# A nanobody against an acidic patch of a Dokdonella repeat protein

An aspartate at the end of a target strand is the landmark of this site, with lysine and serine side chains of the starting nanobody converging on it. It belongs to a putative repeat protein of the TIGR01451 family from Dokdonella, and the sequence shown may be just one domain.

Target sequence: MERIDRFRRGATGALLLASLVAARLAAAGTPAALTITIDDARDFARLGGFLDYTVTLANAGGVDATGVVLANAFPPQLDPAYTTWVCLPSGVGATCTESGSGPLEDANLSIPVGNSLTWLVHAPVRVDATGESVDNAVSATWNSTTVNALDSDALVIFREGFDTPYGDGS

Starting nanobody: QVQLVESGGGLVQAEGSLRLSCLVSGDISIYASMGWYRQAPGKQREFVARIKQSGSINYADSVRGRFTISKDNSKKTLYLQMGSLQPEDTAVYYCRLKGLSDYWGQGTQVTVSS

The predicted pose of the binder on its target:
Amino acid sequence: MERIDRFRRGATGALLLASLVAARLAAAGTPAALTITIDDARDFARLGGFLDYTVTLANAGGVDATGVVLANAFPPQLDPAYTTWVCLPSGVGATCTESGSGPLEDANLSIPVGNSLTWLVHAPVRVDATGESVDNAVSATWNSTTVNALDSDALVIFREGFDTPYGDGS
Amino acid sequence: QVQLVESGGGLVQAEGSLRLSCLVSGDISIYASMGWYRQAPGKQREFVARIKQSGSINYADSVRGRFTISKDNSKKTLYLQMGSLQPEDTAVYYCRLKGLSDYWGQGTQVTVSS
């Protein structure tokens, strides 16, 4: 039985997000050396559908970043058994694992100044997902400094008409 | 711990303009989006506009082309520029910050008279 009700997700997500929260104070003073974004170009997640995320980690600083770790607080509404991803480096010296399955994660990333890593993540939405939203948080840690990003899609059960999604209209 | 304070509401004639502001204070850890919602008397709260952390913006169909959402990260302030206001835009407008928890402001009244 798949546990869909992740009302304890606050604990799991809070653990990763608590780590992200603790790092926010360090990141608040951190220059824009590494920046991370996550966006799926959607406002809602349908039960039994999918979300396609673009995660971008960029180095706009003055020092090459090596040994970078990417982590993902994988939402309980997404199905890890059918989640896949690919990584696209921007150029020479930017390195990552080419592809993988399950929740997005990687380590020993290299991102030279002016370069980036882009992950394309295909994540099916469970047919039995619950909650108000699918909250997908990613973080990147370099030299004990963490940057993070969150994307949120309203979880909708049924779509009536073209422009009336069930949910908060995100 | 996080507080959202709206300002800029008031009474305006139809076809007029208003700019709402939402000041965010407190410890913001991580958020997905900031946005505006509104609630007219006797109606349910409805979505108006949202800007994601990534910069992506979305509007309700009823306000698209008339309202503009923006943010100033250095001032921790979210804005809603409302143009071509009509009496049906009359509502209490709420600022929302969506993270793992939802944070809402107390609301600011906008009244559009003909």
């Amino acid at each position: 039985m798949e546990r869909i009700d992740r009302f304890r997700r606050g604990a799991t997500g809070a653990l990763l997000l608590a780590s992200l929260v603790a790092a926010r104070l360090a990141a608040a003073g951190t220059p824009a050396a590494l920046t991370i974004t996550i966006d799926d170009a959607r406002d809602f997640a349908r039960l039994g559908g999918f979300l396609d995320y673009t995660v971008t980690l960029a180095n706009a600083g003055g020092v090459d970043a090596t040994g970078v770790v990417l982590a993902n607080a994988f939402p309980p509404q997404l199905d890890p058994a059918y989640t896949t991803w690919v990584c696209l480096p921007s150029g020479v010296g930017a390195t990552c694992t080419e592809s993988g399955s399950g929740p997005l994660e990687d380590a020993n990333l290299s991102i030279p100044v002016g370069n980036s890593l882009t992950w394309l993540v295909h994540a099916p939405v469970r047919v039995d997902a619950t909650g108000e939203s699918v909250d997908n948080a990613v973080s990147a840690t370099w030299n004990s400094t963490t940057v993070n990003a969150l994307d949120s899609d309203a979880l909708v059960i049924f779509r009536e008409g073209f422009d009336t999604p069930y949910g908060d209209g995100s | 711990q996080v507080q959202l304070v709206e300002s800029g509401g008031g009474l305006v004639q139809a076809e007029g303009s208003l700019r709402l502001s939402c000041l965010v204070s407190g410890d913001i850890s991580i958020y997905a989006s900031m946005g505006w919602y509104r609630q007219a008397p006797g109606k349910q709260r409805e979505f108006v506009a949202r800007i994601k952390q990534s910069g992506s913006i979305n509007y309700a169909d009823s306000v698209r082309g008339r309202f503009t959402i923006s943010k100033d990260n250095s001032k921790k302030t979210l804005y809603l520029q409302m143009g071509s206001l009509q009496p049906e835009d009359t509502a209490v407008y709420y600022c929302r910050l969506k993270g793992l928890s939802d944070y809402w402001g107390q609301g600011t009244q906008v009244t559009v008279s003909s």

All structures here are predictions, and every outcome is computed from the modelled interface rather than measured. Numbering runs sequentially along each chain and follows no antibody scheme.

The landmark is the target's D39, which forms an acidic patch with D40, D43 and D151. The binder's CDR2 faces this patch, CDR1 lies along target residues N148 to S152, and CDR3 reaches target D135. Each round mutates the baseline, meaning the best binder so far.

## CDR1 and CDR3 beside the target's L150

What does L100V do to a CDR3 leucine that only grazes the target's D135 and L150?

Predicted affinity falls sharply, and the model finds no convincing way to dock the variant. Valine is shorter and branches closer to the backbone, so it may lose reach or alter the loop, though such light contacts hardly explain so large a drop.

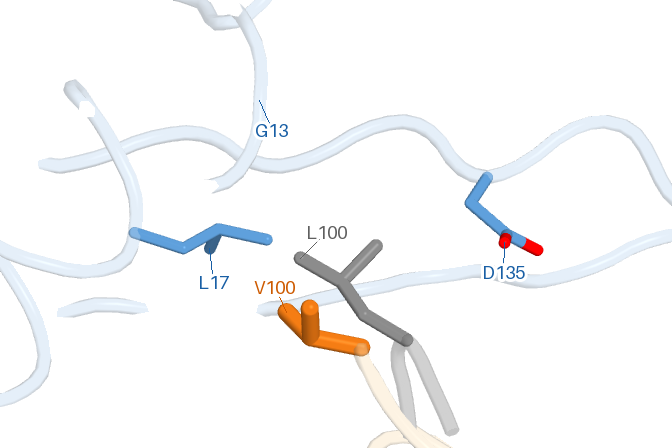
L100V is laid onto the earlier design's pose near target G13, L17 and D135, with the old side chain gray, the new one orange and target residues blue. Dashes in these pictures mark polar contacts in a single prediction; the discussion ignores those that don't recur across predictions.

In CDR1, Y31 brushes the target's L150. How does Y31I compare?

Computed binding holds about level, and the baseline is unchanged. I31 brushes the same leucine, while the pose shifts and the binder's K52 gains a salt bridge to target D153. The aromatic ring seems dispensable, and the added bridge brings no net predicted benefit.

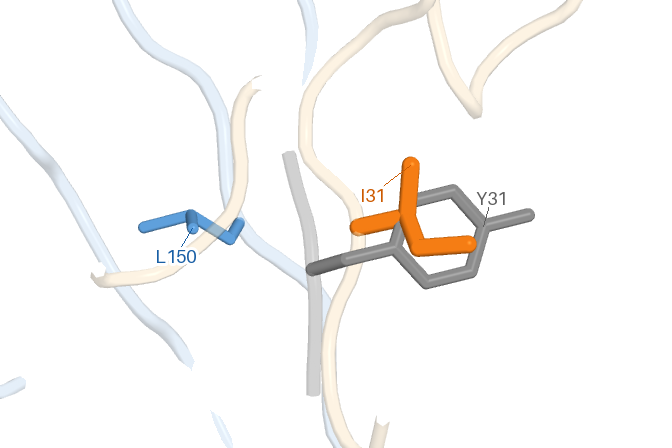
Y31I is shown beside target L150.

The binder's G99 sits in CDR3, in faint contact with target D135 and L150. What follows from G99V?

Computed binding goes down steeply, with no reliable pose for the variant. Glycine fits tight spaces and adopts backbone angles that other residues resist, and either property could matter here.

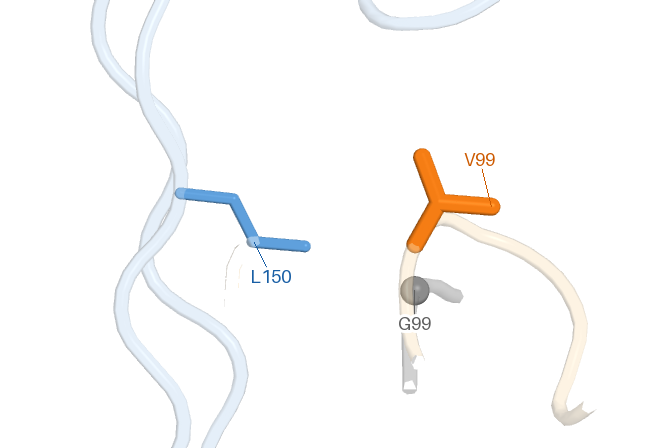
G99V is overlaid on the earlier design's pose next to target L150.

S29, in CDR1, has only a glancing contact with the target's N148. How does S29R fare?

Predicted affinity rises, and S29R enters the baseline. R29 makes no lasting contact with the target, so the contacts do not explain the gain. An indirect effect on CDR1 is possible.

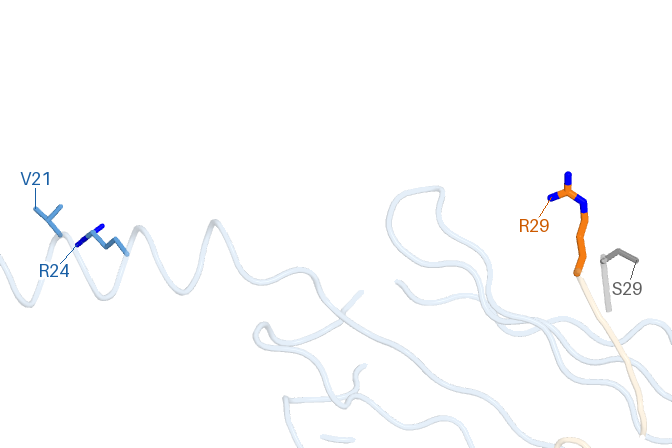
S29R is shown with target V21 and R24.

## CDR2, K98 and the target's aspartates

The binder's S54 hydrogen-bonds to target D39 and rests against it. What happens with S54T?

There is a large fall in predicted affinity, and the binder can no longer be placed with confidence. Threonine keeps the hydroxyl but adds a methyl group, which suggests that there is little spare room beside D39.

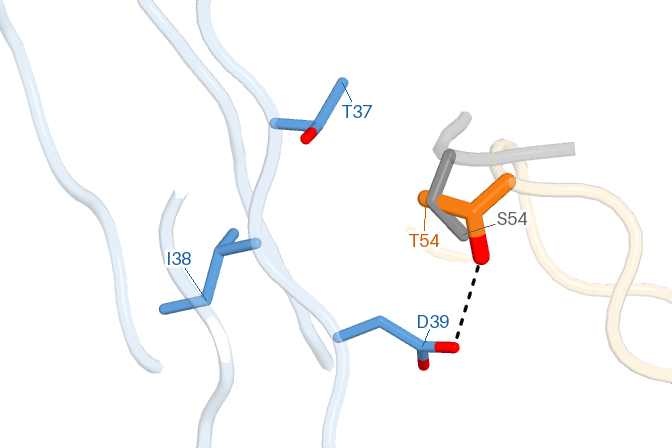
S54T is shown with target T37, I38 and D39.

K98, in CDR3, forms a salt bridge with the target's D135 and leans on its S152. What is the effect of K98P?

Computed binding drops a long way, leaving no trustworthy model of the complex. Proline has neither the charge nor the reach to pair with D135, and it also constrains the backbone. Any of these changes could contribute.

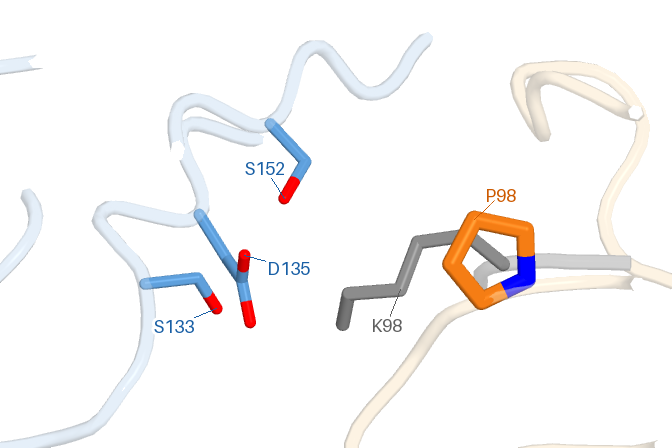
K98P is placed on the earlier design's pose among target S133, D135 and S152.

Another CDR2 serine, S56, also donates a hydrogen bond to target D39. Where does S56A lead?

Predicted affinity falls heavily, and no dependable pose emerges. Alanine is essentially serine without its hydroxyl, so the lost hydrogen bond is a plausible cause, at least in this baseline.

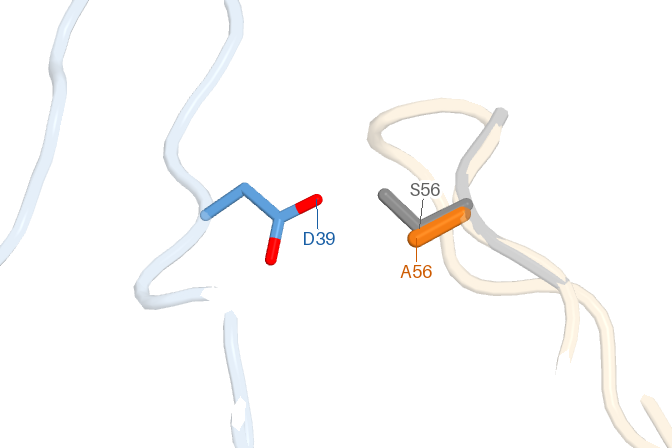
S56A is laid onto the earlier design's pose beside target D39.

The binder's K52 makes salt bridges to target D39, D40 and D151, and hydrogen-bonds to the backbone of target R42. What comes of K52P?

Computed binding goes far down, and the docking becomes uncertain. The lysine's positive tip probably holds the binder against this cluster of negative charges. Proline cannot take over that role and may distort CDR2 as well.

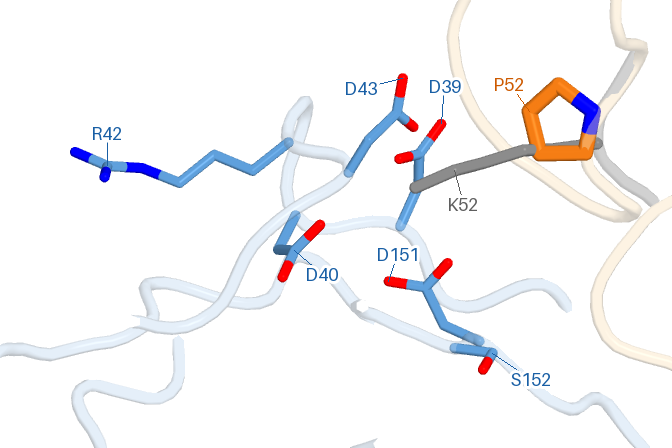
K52P is overlaid on the earlier design's pose with target D39, D40, R42, D43, D151 and S152.

N58, further along CDR2, hydrogen-bonds to the target's D43. How does the design respond to N58G?

Computed binding goes up, so N58G joins S29R in the baseline. G58 has no persistent target contact, and the pose shifts. Removing the side chain may let the binder settle more favorably, although the lost hydrogen bond cannot itself explain the gain.

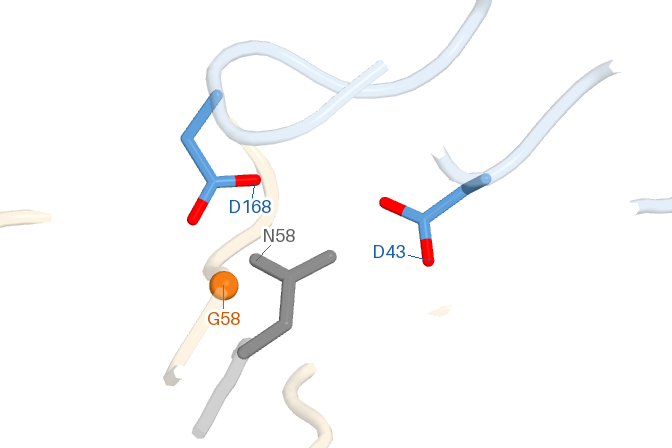
N58G is shown near target D43 and D168.

## The centre of the interface

A32, in CDR1, nestles against the target's L150, D151 and S152. What does A32P change?

Predicted affinity falls steeply, and the variant has no credible docked position. Alanine's small methyl group appears to suit this close approach to the strand. Proline's ring may crowd it or bend CDR1 out of shape.

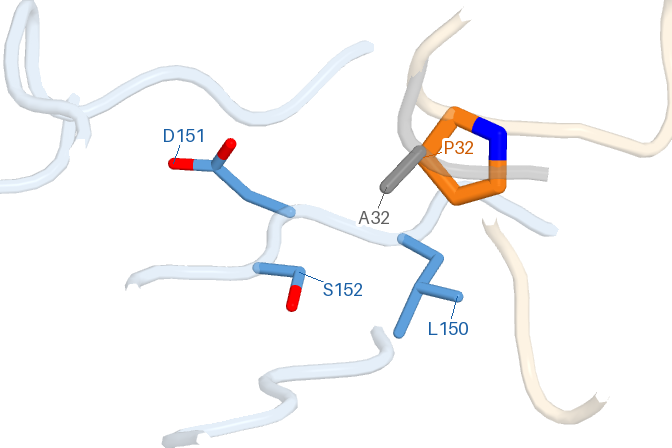
A32P is set on the earlier design's pose against target L150, D151 and S152.

The binder's K52 still pairs with target D39, D40 and D151 and bonds to the backbone of target R42. What is the result of K52R?

The drop in computed binding is large, and the model cannot settle on a pose. Arginine keeps the positive charge, but its broad, flat guanidinium group may not fit where lysine's compact tip does. Together with K52P, this suggests that the position depends on shape as well as charge.

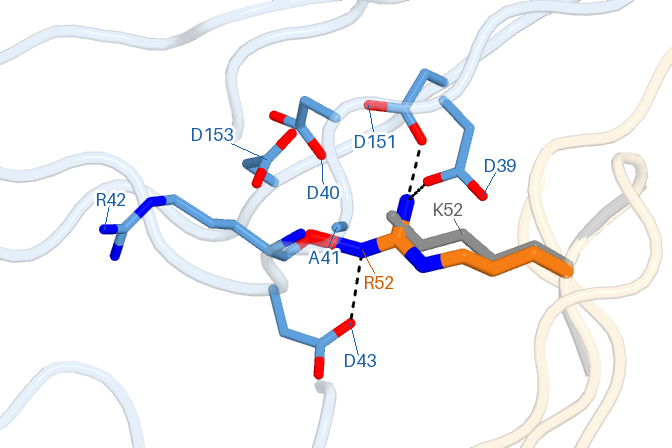
K52R is shown with target D39, D40, A41, R42, D43, D151 and D153.

How does the same exchange play out as K98R, where the binder's lysine bridges to target D135 and lies against target S152?

Predicted affinity falls, though less drastically than with proline at this position. The binder takes up a different pose, in which R98 lies against target D43 and F44, forms a salt bridge with D43 and comes near the like charge of target R159. Neither replacement shows the D135 pairing, so lysine's particular fit there probably helps to maintain the original arrangement.

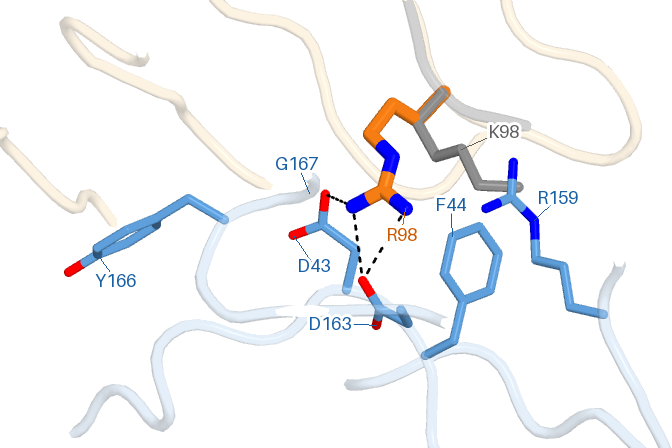
K98R is shown with the old binder laid onto the new pose, near target D43, F44, R159, D163, Y166 and G167.

S54K puts a positive charge where the binder's serine touches and hydrogen-bonds to target D39. Which way does the prediction move?

Computed binding goes down sharply, with no well-supported pose. Lysine could in principle pair with an aspartate, but it is much longer than serine. Since threonine also fares badly, the likely need is for a very small hydrogen-bond donor.

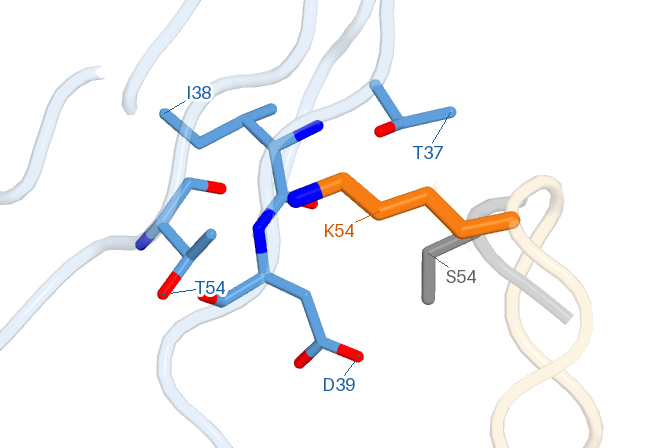
S54K is laid onto the earlier design's pose near the target's T37, I38, D39 and T54.

## The rim of the interface

I57, in CDR2, has no regular contact with the target. What does I57F bring?

It brings a large fall in predicted affinity. F57 just grazes the target's Y166, and the pose shifts. The bulkier ring may disturb CDR2 or its approach to the target, but that faint contact says little about the cause.

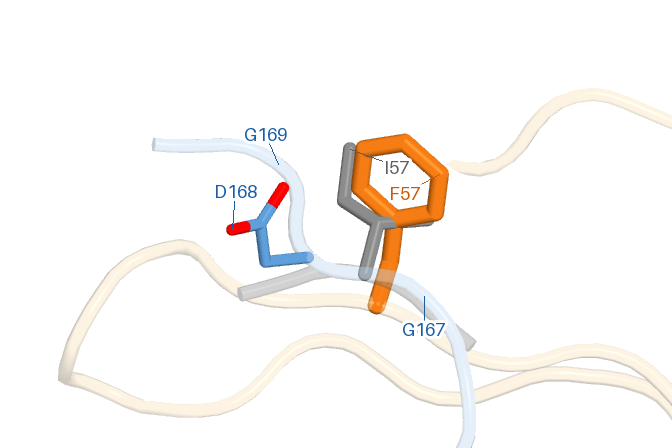
I57F is shown near target G167, D168 and G169.

The baseline's R29 likewise keeps no firm contact with the target. What happens with R29T?

Predicted affinity rises, and T29 replaces R29 in the baseline. Threonine makes no stable target contact either, so the contacts again offer no explanation. Both residues improve on serine, which argues against a need for positive charge and may point to an effect on the shape of CDR1.

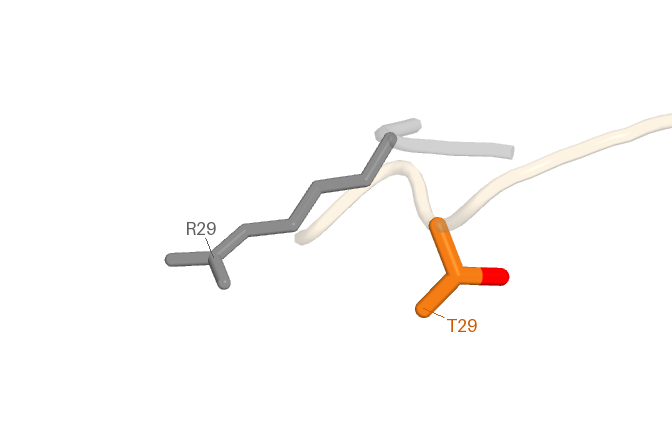
R29T is shown with no target residue close enough to be drawn.

In this baseline, the binder's G99 lightly touches target L150. What is the outcome of G99L?

Computed binding falls a long way, and the model offers no secure placement. Leucine branches further from the backbone than valine, yet both fare poorly. This fits a need for glycine's small size or flexibility, without distinguishing between the two.

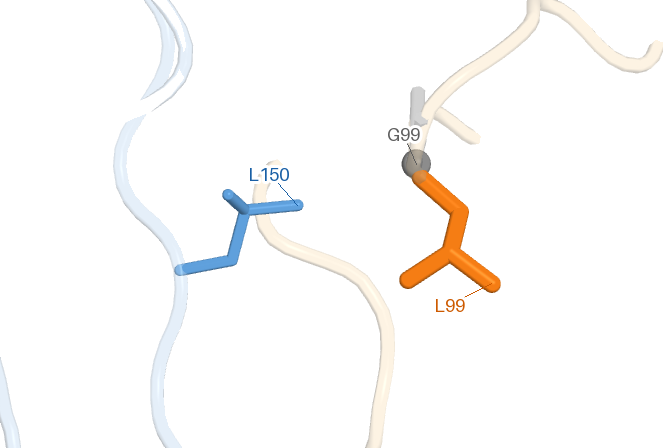
G99L is overlaid on the earlier design's pose beside target L150.

## The whole interface

The best design overall carries S29T+N58G relative to the start. Its predicted affinity is far higher, and its modelled interface is moderately confident.

Final nanobody: QVQLVESGGGLVQAEGSLRLSCLVSGDITIYASMGWYRQAPGKQREFVARIKQSGSIGYADSVRGRFTISKDNSKKTLYLQMGSLQPEDTAVYYCRLKGLSDYWGQGTQVTVSS

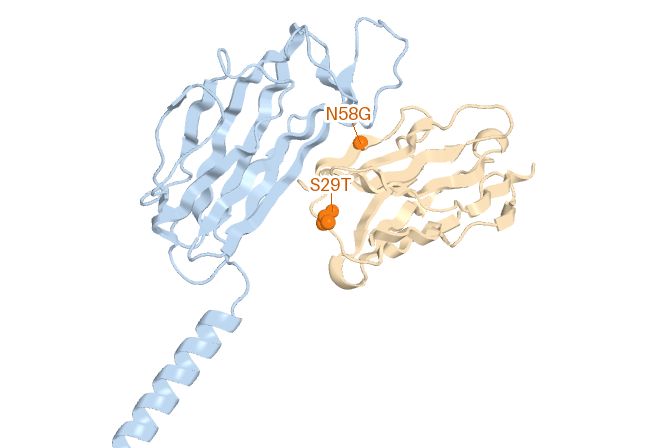
The whole final complex is shown with the target pale blue, the binder pale orange and the side chains that differ from the start as orange spheres.

Neither mutated residue holds a steady target contact. In the final model, the binder's Q53 hydrogen-bonds to the backbone of target I36, and its L100 now sits against target L150. The hydrogen bond from binder S56 to target D39 no longer appears as a steady contact.

Against the target's acidic patch, the predictions favor lysine at binder position 52, reaching D39, D40 and D151, and a small serine at 54 beside D39. They favor another lysine at 98 to pair with target D135. Serine at 56 is preferred to alanine in the baseline where it is tested. The binder's R50 keeps its salt bridge to target D43, though no round probes it.

Along the target's N148 to S152 strand, the predictions favor close packing from the binder's small A32, its L100 and the untested I30, with glycine kept at 99. Position 31 accepts tyrosine or isoleucine, while threonine at 29 and glycine at 58 give the best computed results.

The predictions argue against proline at binder positions 32, 52 and 98, extra bulk at 54, 57 and 99, and valine at 100. They also disfavor arginine in place of either lysine: this target appears to want positive charge delivered by a side chain of a particular size and shape.